The target was RsfS, the ribosomal silencing factor, from Bacteroidota. Its site combined a largely hydrophobic patch of strands and helices with charged residues around the edge. The binder was a 124-residue nanobody, numbered sequentially along its chain rather than by an antibody scheme. All structures and binding effects here came from computation, not experiment.

Target sequence: MGKGRKESTGVTDSIVRGLLEKKGEKVALIDLRNIENRICDWFVISHAASTRLVDSLVWSVEDVVRRETGVKPCRIEGRENCIWVLLDYGDILVHIFQKPYREFYDLESLWADGRITFIDDNMEKKG

Starting binder: QVQLVESGGGLVQPGGSLRLSCAASGFTFRLYTMGWFRQDPGKEREFVAALRPAGSSTAYADSVKGRFTISRDNAKNTLYLQMNNPKPEDTAVYYCARGPPRANPYSLAGYDYWGQGTQVTVSS

The two are predicted to dock like this:
């Protein structure tokens, strides 16, 4: 199925579910597919208040994505300190920050040409 | 483990050309700011060129503008520096460096991993 409505991959949906299950804050999707020379198709960005909570989000995303899609990230970076954890799912890059560092790194501004959507705890955009 | 391995250095004559490569591994290369610096013995490393991951944002030292071109191949995890029309003052050890996506490209402090360096010598 194409991505016209919530045309993300099944992997993207599972990532968002994993984040919301452990109360990931301000979950954002950045759609990069119409950007020339893009480095991936999607960013998924969230944060938590503490490094322990960041670790919980990382664990949840891995678990939910694996259970629902069978997919593993090809690389995880930053897990040792949980200030900025990157999960590399190929065409999808997941960024999980300790809260102050989301503002510090400000990836949203650097990729502002993408189309950003914020997701709440109800998961679905109902209109 | 992050690794940056420079290659392609050597002896080149003024007006010639040389292409440096930096093979990157152990991190998601396409997401990071990458830079080239150079160093004379006993001095601090000086900025040469940098490339941010988004768009085509590049930065060059004034001394190399119009002569050097930085580029990257995200599929090969490789950073390049094309050195055209090199001059004797370009003689130095050249270092590949990695920084966060929004690193200040001009500042040494913006980069958190460095290669071993490759010698470039420009002579008549």

At the start, binder L31 in CDR1 lay against target W84, L86, H95 and W111. Around it, binder G26 hydrogen-bonded to target R75, binder T28 and Y32 did so to target E77, and binder R30 formed a salt bridge with target D88. Binder P53 in CDR2 met target W111, while P100, P101 and R102 in CDR3 rested mainly on the target's helical residues.

## Candidate 1

With A54T+Y106E in place, the target was predicted to be engaged better than by the starting design. In CDR2, binder A54 had only grazed target W111, whereas threonine packed against both L110 and W111. Its extra methyl group plausibly helped it reach these hydrophobic side chains. Binder position 106, in CDR3, had no lasting contact before or after. The edits were not separated, and both were carried into the running best.

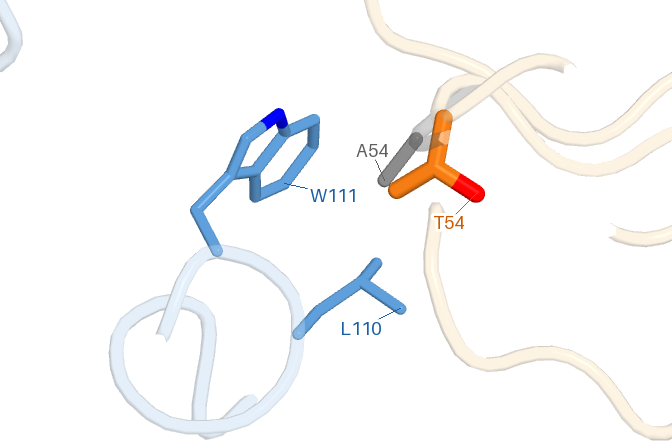
A54T beside target L110 and W111, with the old side chain in gray, the new one in orange and target residues in blue. In every panel, a dashed line is a polar contact in that particular model; a bond that most other predictions lack is treated as absent in the text.

## Candidate 2

L31F+S56R, when compared with the running best, produced tighter predicted binding. Binder F31 kept the leucine's partners and added target I39, F43, L93 and L107, suggesting that the broad ring filled the hydrophobic patch more completely. In CDR2, binder S56 had made no stable contact, but arginine formed a salt bridge with target D113. Some packing by binder T28, T54 and P101 was lost, while Y32 settled against target E77. Either edit could have driven the gain, and both were kept.

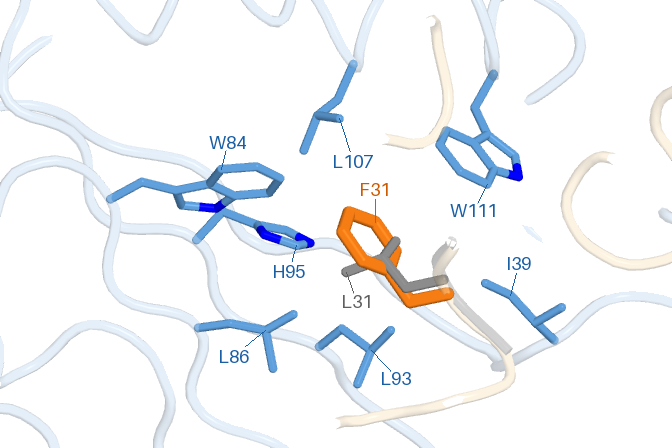
L31F among target I39, W84, L86, L93, H95, L107 and W111.

## Candidate 3

One would expect the R52E+P100I+N104D variant to bind about as tightly as the running best. Binder R52 had merely brushed target L110, and glutamate made no lasting contact. Isoleucine loosened the packing of binder position 100 on target Y105, while position 104 stayed out of contact. Binder P101 traded target W111 for W84 and Y105, so losses and gains may have balanced. The edits were not adopted.

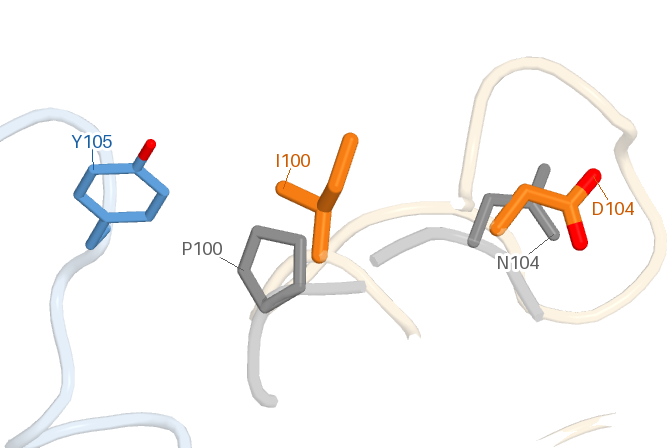
P100I and N104D, shown with target Y105.

## Candidate 4

With G26L+R56K+P100L in place, the target was engaged worse than by the running best, according to the prediction. Binder position 26 only skimmed target R75 as either residue, and L100 added packing on target W84 to that on Y105. Binder K56 retained a positive charge but lost the salt bridge to target D113. Arginine's longer reach and forked tip may have mattered, although the edit was not isolated. The running best stood.

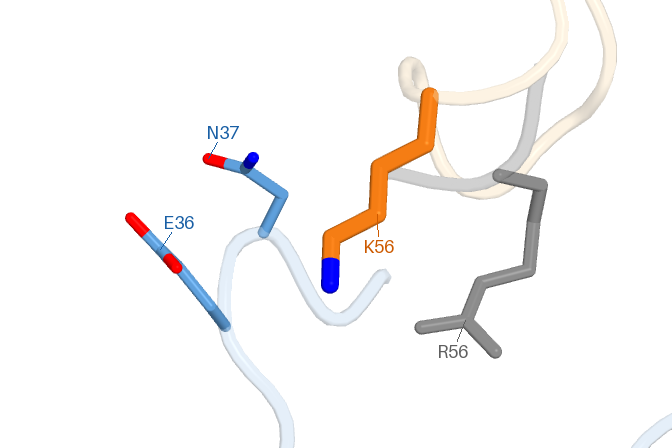
R56K with target E36 and N37, the old binder laid onto the new pose.

## Candidate 5

R52E+P100R+L108P produced predicted binding roughly equivalent to that of the running best. Binder E52 again made no stable contact, and position 108 had none before or after. Binder R100 gave up the proline's packing on target Y105, but P101 and R102 took up that tyrosine, perhaps compensating. Proline at 100 thus looked replaceable. Nothing was carried forward.

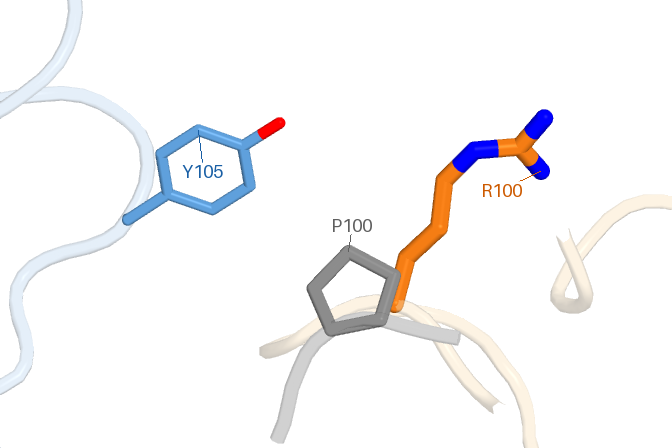
P100R beside target Y105.

## Candidate 6

The T33M+S107D+L108P variant was expected to bind the target more tightly than the running best. Neither binder position 33 in CDR1 nor 107 and 108 in CDR3 held a steady target contact, before or after, so the contacts did not explain the gain. An indirect effect on loop shape was possible. All three edits entered the running best.

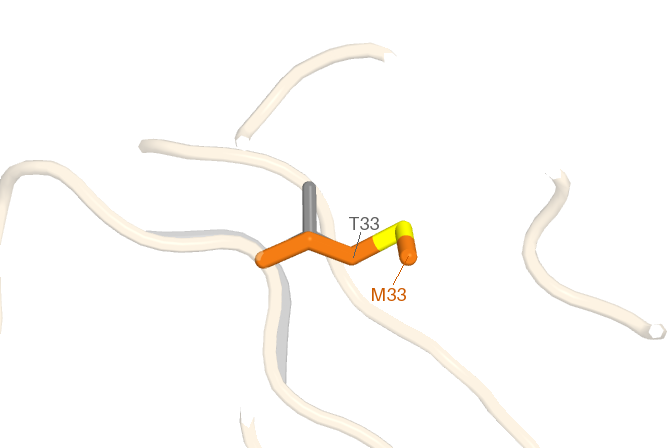
T33M, with no target residue close enough to be drawn.

## Candidate 7

With R52I+R98G in place, predicted engagement was far worse than for the running best. Binder R52 had lightly touched target L110, and R98, at the base of CDR3, had lightly touched target E77. The variant had no reliable pose, which the loss of such faint contacts did not explain. Since candidates with R52E had held level, arginine at 52 seemed dispensable; isoleucine there or a flexible glycine at 98 may have unsettled the loops. Both edits were dropped.

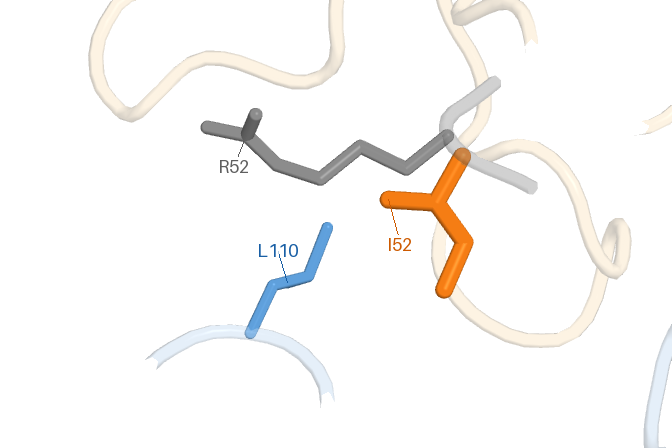
R52I near target L110, the variant laid onto the earlier design's pose.

## Candidate 8

G26A+R52S+P53K, set against the running best, produced much looser predicted binding. Binder G26 had made a backbone hydrogen bond to target R75, R52 had been marginal, and P53 had nestled against target I39 and W111. No dependable pose emerged. A long, charged lysine probably suited that hydrophobic spot poorly, though the other edits could have contributed. The running best was retained.

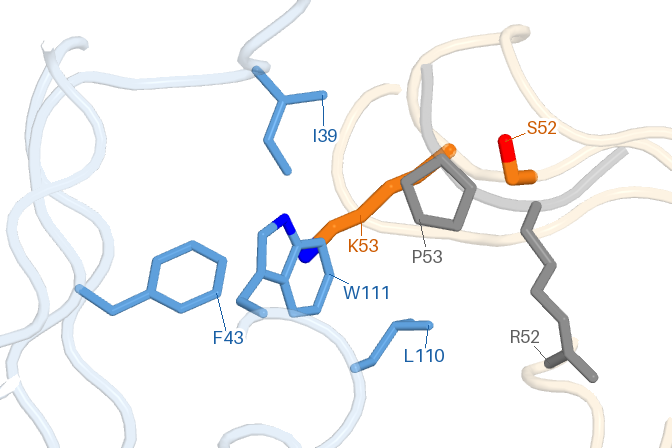
P53K and R52S with target I39, F43, L110 and W111, the variant laid onto the earlier design's pose.

## Candidate 9

One would expect G26D+F27R+R30Y to bind far more weakly than the running best. Binder R30 had paired with target D88, packed on I39 and hydrogen-bonded to the backbone of I39 and G90, a combination that neutral tyrosine was unlikely to reproduce. The other edits put charges beside target R75 and E77, where binder G26 had bonded through its backbone and F27 had hardly touched. The variant could not be placed with confidence and was discarded.

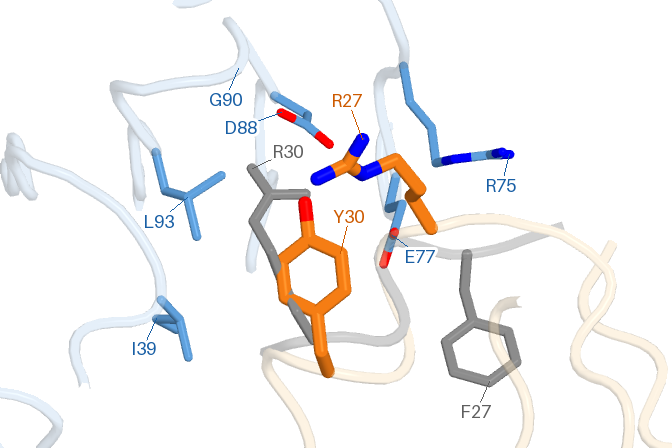
R30Y and F27R with target I39, R75, E77, D88, G90 and L93, the variant laid onto the earlier design's pose.

## Candidate 10

With P53G+T54R in place, the modelled target was engaged worse than by the running best. Glycine at binder 53 lost the proline's packing on target I39 and barely reached W111. Binder T54 had by then only brushed target N37 and I39, whereas R54 hydrogen-bonded to the L110 backbone, packed on W111 and paired with D113. Binder R56 had been making those same contacts, and now lost its hold on L110 and W111. The new arginine therefore seemed to duplicate a role while the proline's packing went missing. Neither edit was kept.

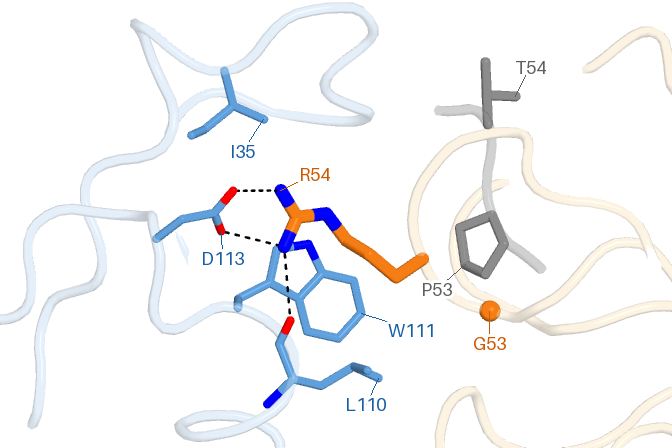
T54R and P53G with target I35, L110, W111 and D113, the old binder laid onto the new pose.

## Candidate 11

F27P+F31V produced far looser predicted binding than the running best. Binder P27 gained packing on target R75 and L86, but V31 retained only W84 and H95 of the phenylalanine's partners. Valine was probably too short to fill the patch. Binder T28 also lost its backbone hydrogen bond to target E77, and R56 let go of target L110. New contacts, including a salt bridge from binder R98 to target E77, apparently did not compensate, and the edits were set aside.

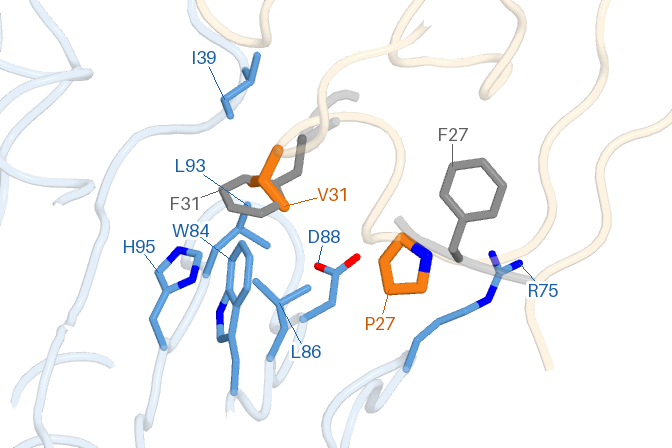
F31V and F27P with target I39, R75, W84, L86, D88, L93 and H95.

## Candidate 12

The R30Y+F31L+R56Y variant was expected to bind much more weakly than the running best. It removed the binder arginines that had paired with target D88 and D113, and shrank the central hydrophobic side chain. No trustworthy pose was found. Leucine at 31 had supported a pose in the starting design, so that reversion alone was an unlikely explanation. The running best was unchanged.

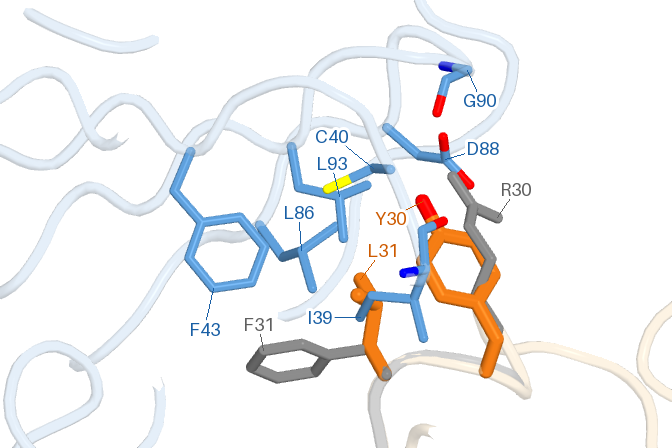
F31L and R30Y with target I39, C40, F43, L86, D88, G90 and L93, the variant laid onto the earlier design's pose.

## Candidate 13

With T28M+P53W in place, predicted engagement fell far below that of the running best. Binder T28 had hydrogen-bonded to target E77 and D88, and methionine lacked the hydroxyl for that job. Tryptophan may also have been too bulky for the space that binder P53 occupied against target I39 and W111. The pose was too uncertain to check either idea, and the edits were not taken up.

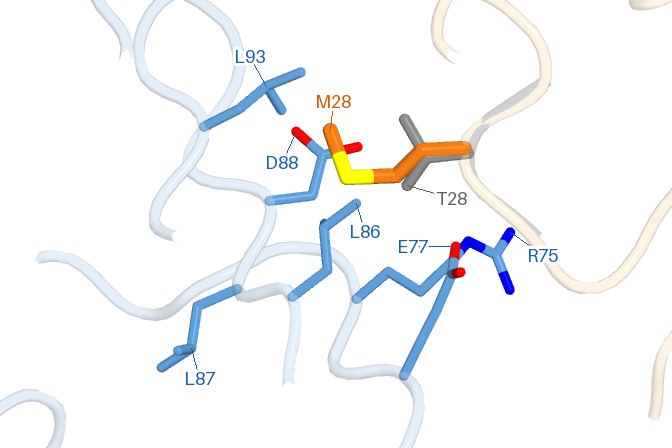
T28M with target R75, E77, L86, L87, D88 and L93, the variant laid onto the earlier design's pose.

## Candidate 14

F27Y+T28I, when compared with the running best, produced looser predicted binding. Binder position 27 still only grazed target R75 and E77. Binder I28 kept the backbone hydrogen bond to E77 and packed on R75, E77, L86 and D88, but lost threonine's side-chain bonds to the two acids. Covering carboxylates with a nonpolar group was a plausible cost. Binder F31 also lost target I39, and R56 lost target L110. Both edits were left behind.

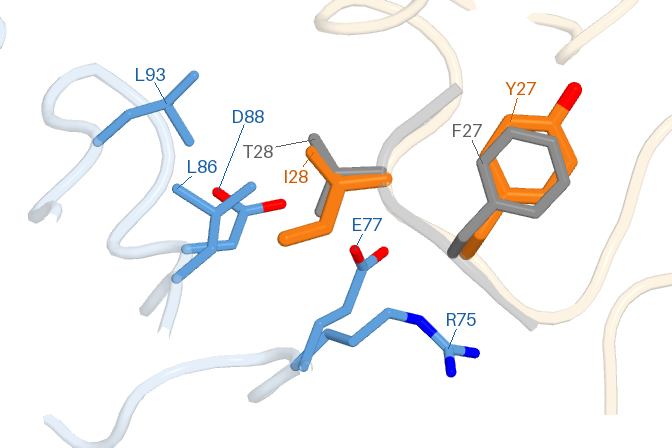
T28I and F27Y with target R75, E77, L86, D88 and L93.

## Candidate 15

One would expect R56F+P101Y to bind far more weakly than the running best. Phenylalanine at binder 56 could offer neither the salt bridge to target D113 nor the side-chain hydrogen bond to the L110 backbone. In CDR3, tyrosine replaced a compact proline that had fitted against target L107 and W111, and may have crowded them. The variant lacked a credible pose and was not kept.

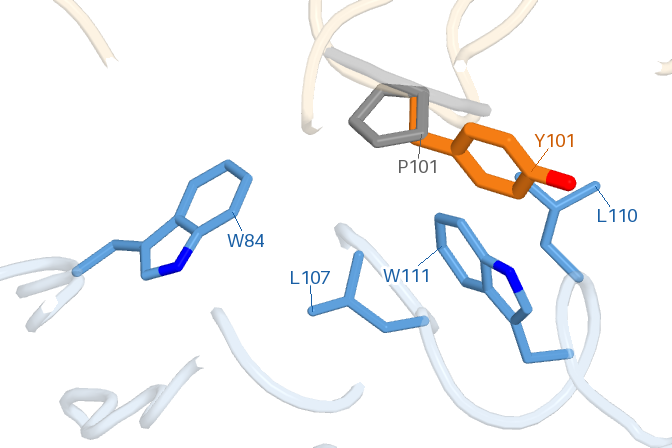
P101Y with target W84, L107, L110 and W111, the variant laid onto the earlier design's pose.

## Candidate 16

With R30D+F31V+Y32F in place, the target was predicted to be engaged far worse than by the running best. Aspartate at binder 30 put a negative charge where arginine had paired with target D88. Valine removed the ring from the hydrophobic patch, and F32 lacked the hydroxyl that had bonded to target E77. No pose was reliable, and any of these changes might have been responsible. None was adopted.

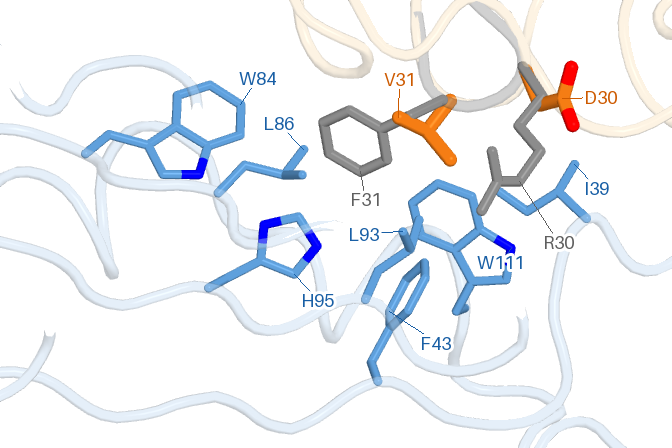
F31V and R30D with target I39, F43, W84, L86, L93, H95 and W111, the variant laid onto the earlier design's pose.

## Candidate 17

F31V+R56G+G99L produced much looser predicted binding than the running best. Binder V31 reached only target W84 and L86, again suggesting an underfilled patch. Binder G56 lost the arginine's contacts with target L110, W111 and D113, while position 99 made no lasting contact either way. The hydrogen bonds from binder T28 to target D88 and from binder Y32 to target E77 also disappeared. The running best remained.

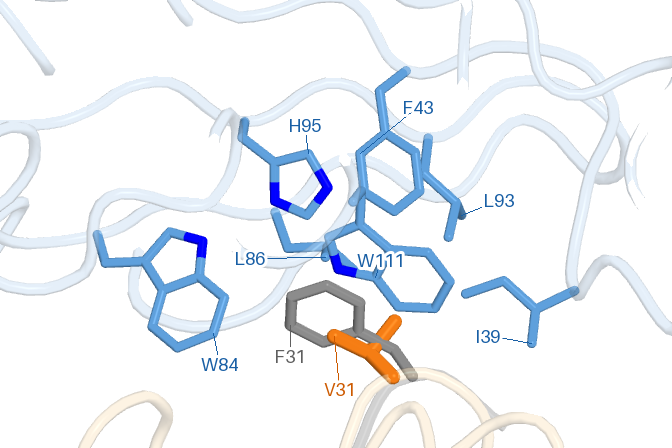
F31V among target I39, F43, W84, L86, L93, H95 and W111.

## The final design

The best design overall was candidate 6, carrying L31F+T33M+A54T+S56R+Y106E+S107D+L108P. It was predicted to bind far better than the start, and its interface was modelled with confidence.

Final binder: QVQLVESGGGLVQPGGSLRLSCAASGFTFRFYMMGWFRQDPGKEREFVAALRPTGRSTAYADSVKGRFTISRDNAKNTLYLQMNNPKPEDTAVYYCARGPPRANPEDPAGYDYWGQGTQVTVSS

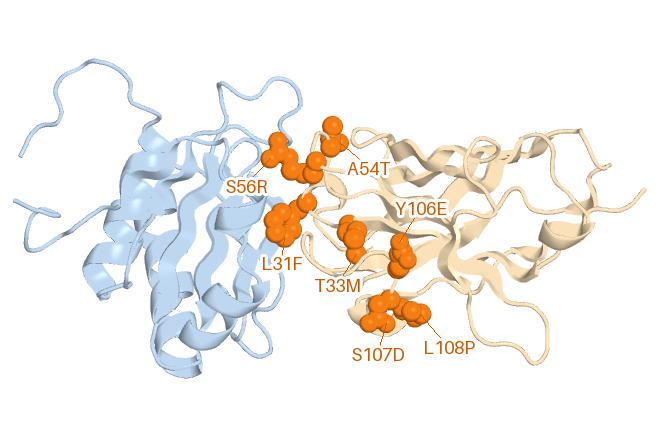
The whole final complex, with the target in pale blue, the binder in pale orange and side chains that differ from the start as orange spheres.

## What the target wants

Although edits were always made in groups, the predictions favored a large aromatic side chain at binder 31, filling the patch around target F43, W84, L86 and W111. Around it they favored polar partners for the target's acids: binder R30 for D88, R56 for D113, T28 for E77 and D88, and Y32 for E77. Compact prolines at binder 53 and 101 flanked target W111. The backbone of binder G26 held target R75, and binder R102, never varied, paired with target D106. Binder positions 52 and 100 appeared more tolerant.

The predictions argued against shrinking binder 31, replacing the arginines at 30 or 56 (even with lysine at 56), removing the hydroxyl at 28, or exchanging P53 for a tiny, bulky or charged residue. Added packing at the edge was not favored when it came with the loss of these central and polar contacts.